Biochemist: The binder covers a patch of aromatic side chains, exposed backbone and polar loops on a bacterial cyclophilin-like domain-containing protein.

The target sequence is: MQIRVINGDQSMISATLNNSQAAMDFLAMLPITLTLKDYGHNEKVAGLPQQLSTAGSPDGYTPSVKDIAYYAPWGNMVIYRQNFEYSRGLVKLGSIDYGMDILDISGPIQVIIEAVDEQPQ

The starting 88-residue minibinder is: DKLLKAFNEIMMANREKLSREQAWLPYLGFKRAIKLDKEFAKLIIEKLKSGKLSLISIYNELKHAEKKDEKAFKEKVKEFKKKVEKLQ

A model of the two together, with the target as the first chain:
């Protein structure tokens, strides 16, 4: 399942969601407008309007650069700009395919996140 | 659920006081409280909002039991409920 994250006219991130329950719950709330904020040097984060179900997901995992994840204790979406250590409460939603460079701006970034409606052939 | 969303908001507002590693146990304990005793979950929110209970105190109560096993963790949550009920 593919999504895109749009900032401004033509700036776009393309990403692919996995098939977890958390990813399906995230897909179901799209389209949404979020403000991505810095958390430390490694992450852009935004609070989600609803909690995602973590049923069937591990209690945590070790994120890689370009991962899109949900941090259950805060109820937020996270985009990893660098690898990070094992984190309990973290659930992978998917990965960025391309366009992540638009996140290289310090400070808040407003984005629209929407599903790509086409099924892959 | 309104209770879990309220807890998430309190966690996010206090993110500088707990590492993410330290945030997991209060969150797990609260989720169990909702399932087992919704009135206790409401009391936790009340005490957190009033400042009578802190997220770090929840972490300190639970951290050792979680490392041992699930049964010990459940028993510690029950003990913790008794302490929270006494907070004024």
């Amino acid at each position: 399942m593919q999504i895109r994250v749009i900032n401004g006219d033509q700036s776009m991130i393309s990403a692919t969601l996995n098939n977890s329950q958390a990813a399906m719950d995230f897909l179901a709330m799209l389209p949404i407008t979020l403000t991505l904020k810095d958390y430390g040097h490694n992450e852009k984060v935004a609070g989600l309007p609803q909690q995602l179900s973590t049923a069937g997901s591990p209690d945590g995992y070790t994120p890689s650069v370009k991962d899109i994840a949900y941090y259950a204790p805060w109820g937020n979406m996270v985009i990893y700009r660098q690898n990070f250590e094992y984190s309990r409460g973290l659930v992978k939603l998917g990965s960025i395919d391309y366009g992540m460079d638009i996140l290289d701006i310090s400070g808040p970034i407003q984005v629209i996140i929407e599903a790509v409606d086409e099924q892959p052939q | 659920d309104k209770l879990l969303k309220a807890f998430n908001e309190i966690m996010m507002a206090n993110r500088e006081k707990l590492s993410r590693e330290q945030a997991w146990l209060p969150y797990l304990g609260f989720k169990r409280a909702i399932k087992l005793d919704k009135e206790f979950a409401k009391l936790i929110i009340e005490k957190l909002k009033s400042g009578k209970l802190s997220l770090i105190s929840i972490y300190n109560e639970l951290k050792h039991a979680e490392k041992k096993d699930e049964k010990a963790f459940k028993e510690k949550v029950k003990e913790f409920k008794k302490k929270v009920e006494k907070l004024q």

What holds them together?

Structural biologist: All structures and binding changes here are computed, not measured. The binder's first two helices meet the target around A72, P73 and W74, with target Q51, E43 and R88 providing polar partners. Each step makes replacements in the incumbent, the best binder so far, and is judged against it.

Biochemist: In helix 1, binder M11 rests on target P73. M11W would impair recognition. True?

Structural biologist: True, predicted recognition is badly impaired. No reliable pose emerges, perhaps because the indole is too bulky here.

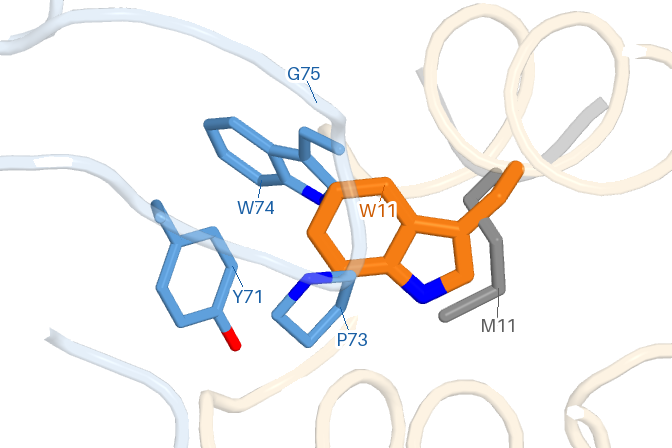
M11W overlaid on the earlier pose, with the old side chain gray, the new one orange, and target Y71, P73, W74 and G75 blue. In every panel, a dashed line is a polar contact in that particular model; the text goes by what most predictions agree on, which may be fewer bonds.

Biochemist: Binder L4, in the same helix, touches target Q51. Characterise the effect of L4E.

Structural biologist: Neutral: predicted binding is about the same, so leucine stays. Glutamate still touches Q51, and binder K5 gains a hydrogen bond to the target's L48 backbone. The position apparently need not be hydrophobic.

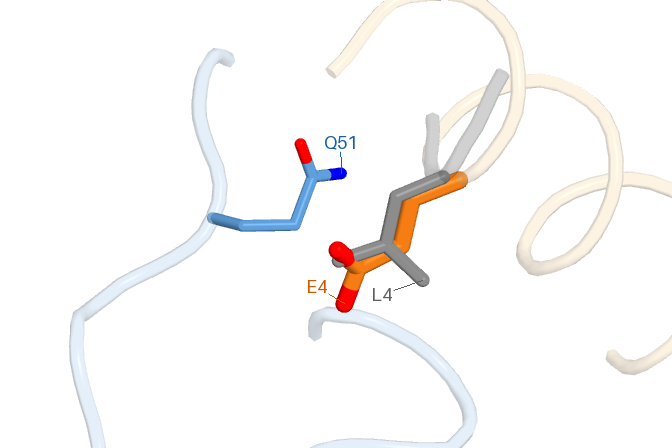
L4E beside target Q51.

Biochemist: In helix 2, binder Y27 lies against target A72 and P73. Any binding penalty from Y27M?

Structural biologist: Yes, a large predicted penalty, with no dependable placement. A flexible methionine may be a poor substitute for a flat ring against proline.

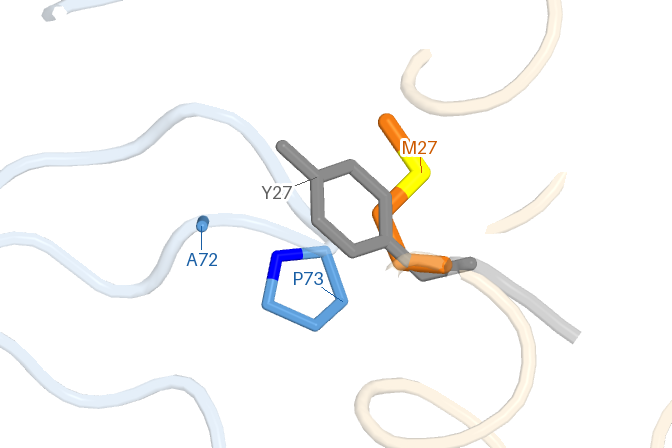
Y27M overlaid on the earlier pose, with target A72 and P73.

Biochemist: Binder N8, in helix 1, hydrogen-bonds to target Q51 and the backbone of A72 and P73, and touches W74 and G75. Is N8D a gain or a loss?

Structural biologist: Seemingly a heavy loss, and the modelled pose is uncertain. Aspartate lacks the amide's hydrogen-bond donor and probably points a negative charge at backbone carbonyls.

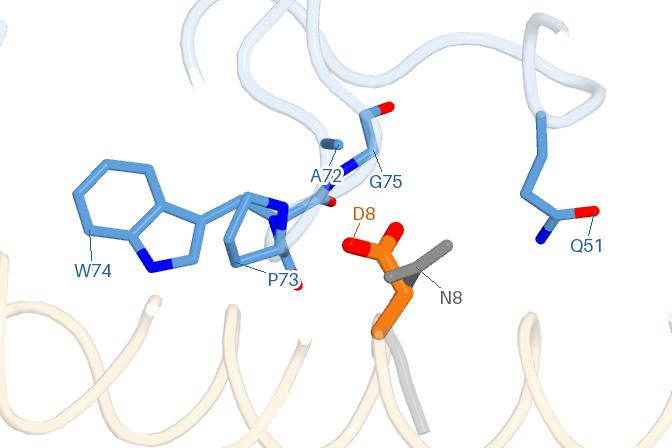
N8D overlaid on the earlier pose, with target Q51 and A72 through G75.

Biochemist: Binder A23, in helix 2, only grazes target Y71, P73 and W74. Evaluate the effect of A23V on affinity.

Structural biologist: Predicted affinity decreases sharply, and no convincing complex forms. Alanine's light contact may conceal a space too tight for a branched side chain.

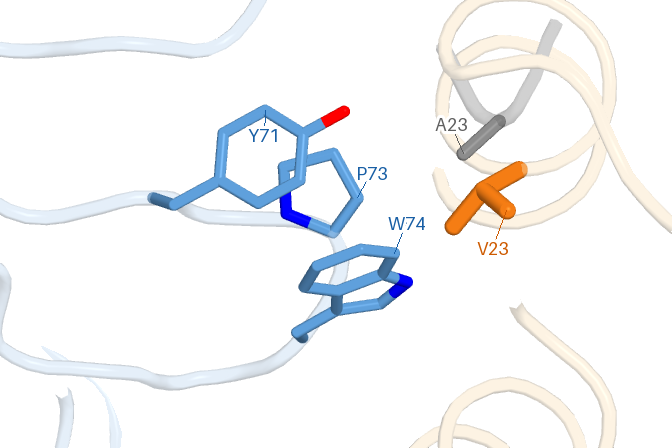
A23V near target Y71, P73 and W74.

Biochemist: Binder R20, in helix 2, lies against target Y39, Y71 and W74, forms a salt bridge with E43, and hydrogen-bonds to Y71 and Y80. R20N, together with N8Q at the amide facing target Q51, would impair recognition. True?

Structural biologist: Not true; predicted recognition improves, and the pair enters the incumbent. Q8 keeps the bonds to target Q51 and the A72 backbone, though not the one to P73. N20 bonds to target Y71 and the R88 backbone, touching S87 and R88. Binder K5 gains a bond to the target's L48 backbone, while binder M11 eases off P73. Neither replacement can be credited alone.

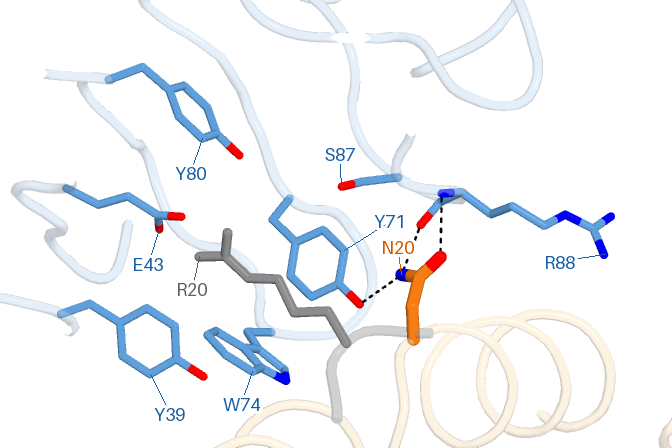
R20N among target Y39, E43, Y71, W74, Y80, S87 and R88.

Biochemist: Binder M12 in helix 1 touches target W74, and binder R15 in the following loop touches target Y39 and W74. Characterise M12R with R15P.

Structural biologist: Unfavourable: predicted binding suffers greatly, leaving no trustworthy pose. Arginine may spoil the hydrophobic cover on W74, proline may distort the loop, or both.

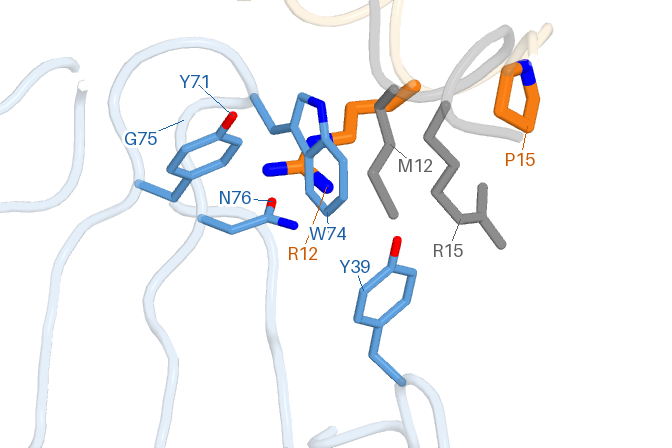
M12R and R15P overlaid on the earlier pose, near target Y39, Y71 and W74.

Biochemist: Binder K5, in helix 1, hydrogen-bonds to the target's L48 backbone. Any penalty from K5E?

Structural biologist: Yes, a predicted penalty. Glutamate touches target Q51 instead, probably because it cannot donate a hydrogen bond to a carbonyl.

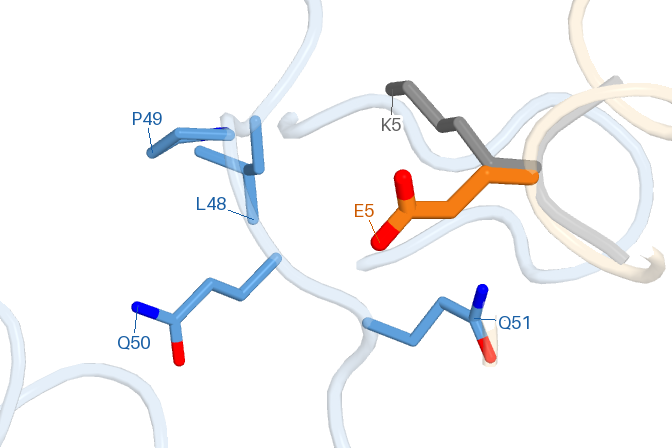
K5E beside target L48, P49, Q50 and Q51.

Biochemist: Binder M11 now only brushes target P73 and W74, while binder N20 bonds to target Y71 and R88. Is M11V with N20R a gain or a loss?

Structural biologist: Seemingly a loss, as modelled. V11 touches target W74, but R20 merely skims target Y71, F84 and S87. Target Q51 loses its bond to binder Q8 and gains one to the binder's D1 backbone. The lost polar contacts may be the cost, though the replacements cannot be separated.

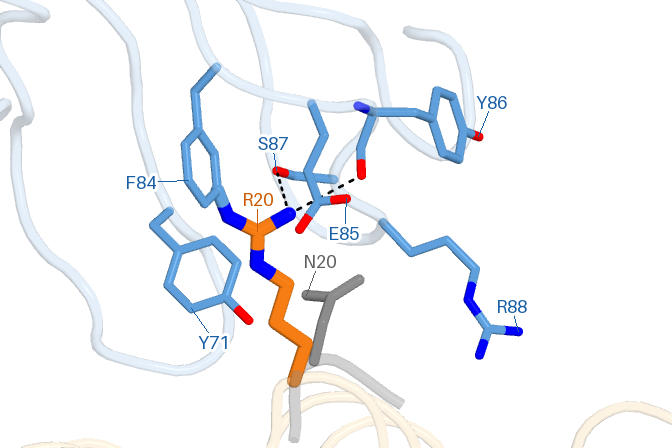
N20R near target Y71 and F84 through R88.

Biochemist: Binder E66, in helix 4, forms a salt bridge with target R88. Evaluate E66Y alongside M11Y and N20R, at those same two sites.

Structural biologist: Computed affinity decreases steeply, with no settled pose. Crowding at position 11 would echo M11W, but any of the three could contribute.

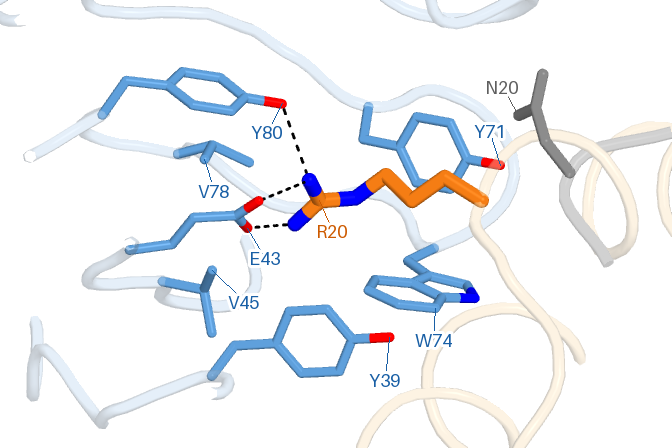
N20R among target Y39, E43, Y71, W74 and Y80.

Biochemist: Binder Q8 bonds to target Q51 and the A72 backbone, and touches P73 and W74. Q8F would impair recognition. True?

Structural biologist: True, predicted recognition is severely impaired, and the binder cannot be placed reliably. Phenylalanine probably adds bulk where hydrogen bonds are needed.

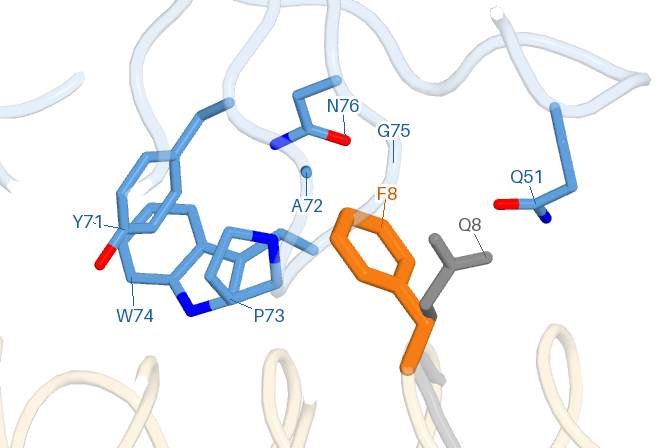
Q8F overlaid on the earlier pose, with target Q51 and Y71 through N76.

Biochemist: The binder's terminal D1 scarcely reaches target Q51, a partner of binder Q8. Characterise D1E with Q8E.

Structural biologist: Unfavourable: predicted binding suffers greatly, without a credible pose. The parallel with N8D suggests that an acid at position 8 is responsible, although D1E is not excluded.

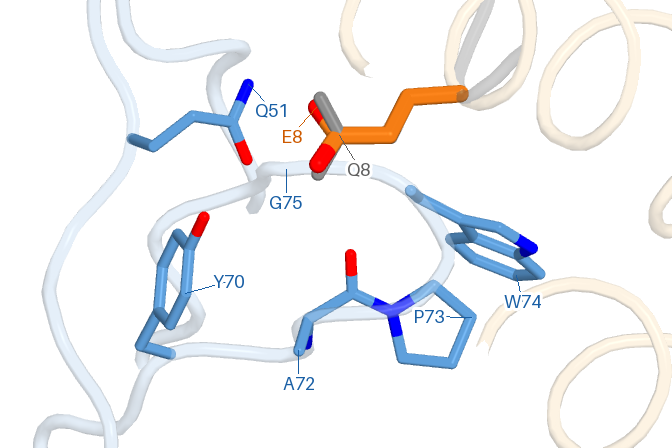
Q8E overlaid on the earlier pose, near target Q51, A72, P73 and W74.

Biochemist: Any penalty from Q8M, at that same contact with target Q51 and A72?

Structural biologist: Yes, a large predicted penalty, and again no clear pose. Methionine is uncharged and roughly glutamine's size, which points to the amide itself as what matters.

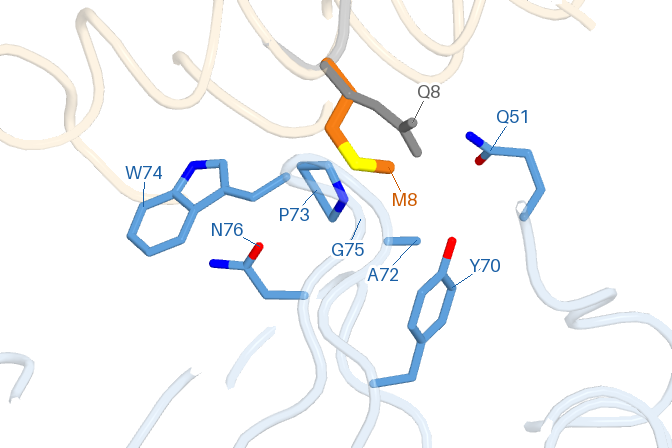
Q8M overlaid on the earlier pose, near target Q51, A72, P73 and W74.

Biochemist: In the binder's helix 2, N20 bonds to target Y71 and R88, E21 forms a salt bridge with target R88, and Y27 covers target A72 and P73. Are N20E, E21Y and Y27F together a gain or a loss?

Structural biologist: Seemingly a major loss, with the modelled placement unresolved. Possible causes include repulsion between E20 and target E43, the removed salt bridge and the missing hydroxyl at position 27.

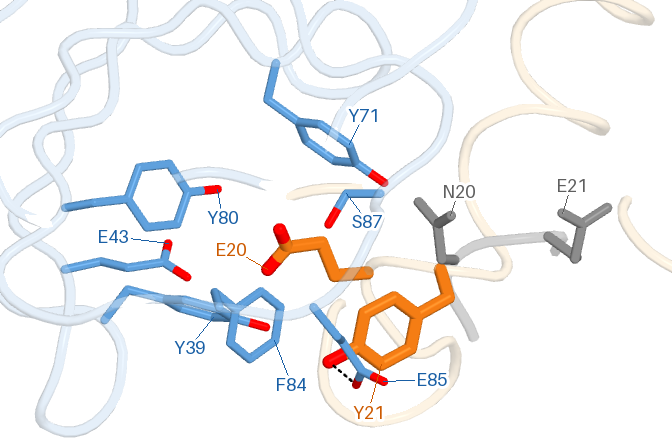
N20E and E21Y near target Y39, E43, Y71, Y80 and F84.

Biochemist: Binder W24, also in helix 2, sits against target P73, R88 and G89. Evaluate W24Y.

Structural biologist: Predicted affinity increases, and Y24 joins the incumbent. It touches the same residues, so the contacts do not explain the gain.

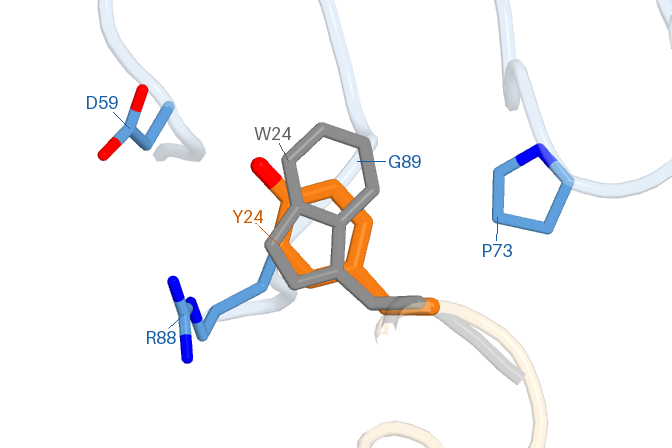
W24Y with target D59, P73, R88 and G89.

Biochemist: The binder's loop residue R15 leans on target Y39 and W74. R15A would impair recognition. True?

Structural biologist: Not true; predicted recognition improves, and A15 is carried forward. Alanine retains both contacts, and binder M11 now meets target W74. The long, charged side chain appears dispensable.

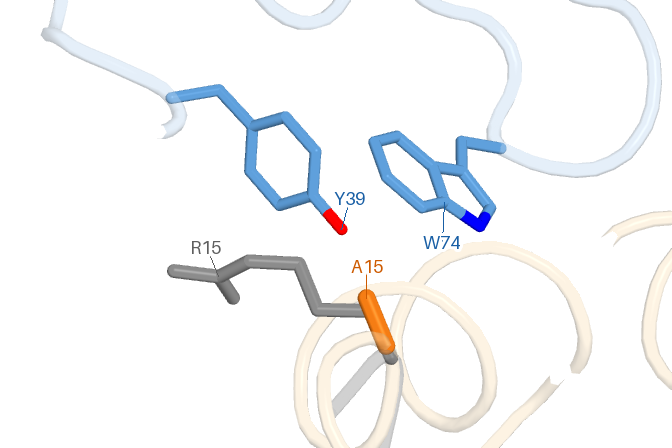
R15A beside target Y39 and W74.

Biochemist: Binder A13, in helix 1, has no steady target contact, A15 touches target Y39 and W74, and N20 bonds to target Y71 and R88. Characterise A13K, A15Q and N20R together.

Structural biologist: Favourable: predicted binding improves, making this the incumbent. K13 has no steady partner either, and Q15 touches target W74. R20 lies against target Y39, Y71 and W74, forms a salt bridge with E43, and bonds to Y71 through its own backbone. Binder M11 loses target W74, and binder E21 loses its bridge to target R88. Arginine's contacts may outweigh those losses, but N20R also appears in two losing combinations, so any benefit probably depends on its neighbours.

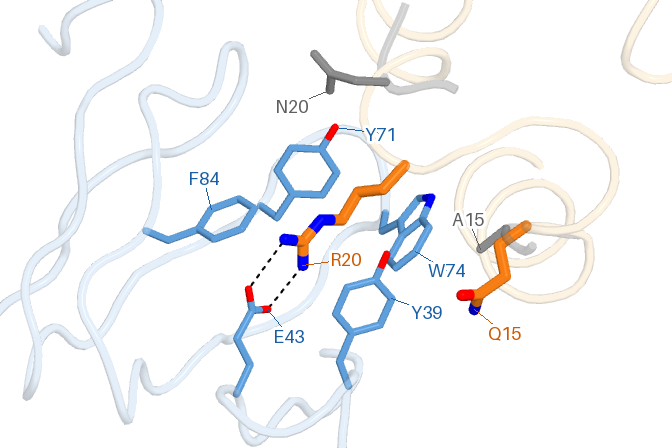
N20R and A15Q, with the old binder overlaid on the new pose, near target Y39, E43, Y71, W74 and F84.

Biochemist: Which design is best overall?

Structural biologist: That one, which differs from the start by N8Q, A13K, R15Q and W24Y. Its predicted binding is far better, and its interface is modelled with confidence.

Its sequence is: DKLLKAFQEIMMKNQEKLSREQAYLPYLGFKRAIKLDKEFAKLIIEKLKSGKLSLISIYNELKHAEKKDEKAFKEKVKEFKKKVEKLQ

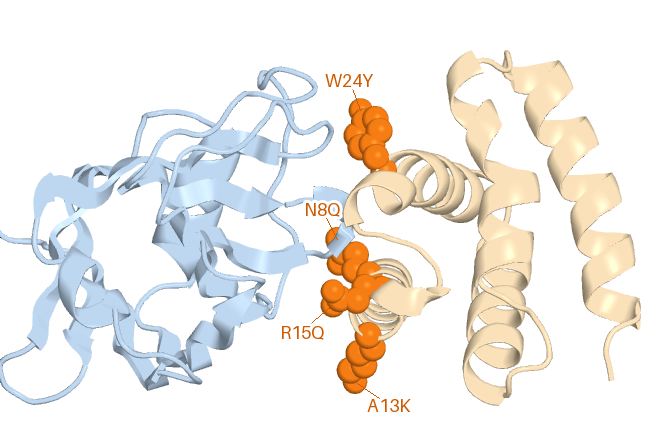
The final complex, with the target pale blue, the binder pale orange, and side chains that differ from the start as orange spheres.

Biochemist: What does this target want from a binder?

Structural biologist: The predictions favour a neutral amide at binder position 8, bonding to target Q51 and the A72 backbone, and a donor such as lysine at 5 for the backbone around target L48. They favour tyrosines at 24 and 27 around target P73, and the best design keeps methionine at 12 against target W74. Position 15 accepts alanine or glutamine, and 4 accepts leucine or glutamate. Depending on context, position 20 takes asparagine reaching toward target R88 or arginine paired with target E43.

They disfavour acidic or hydrophobic residues at 8, glutamate at 5, large rings at 11, methionine at 27, and even the modest growth from alanine to valine at 23. Arginine at 12 with proline at 15 also fares badly, though that evidence applies only to the pair.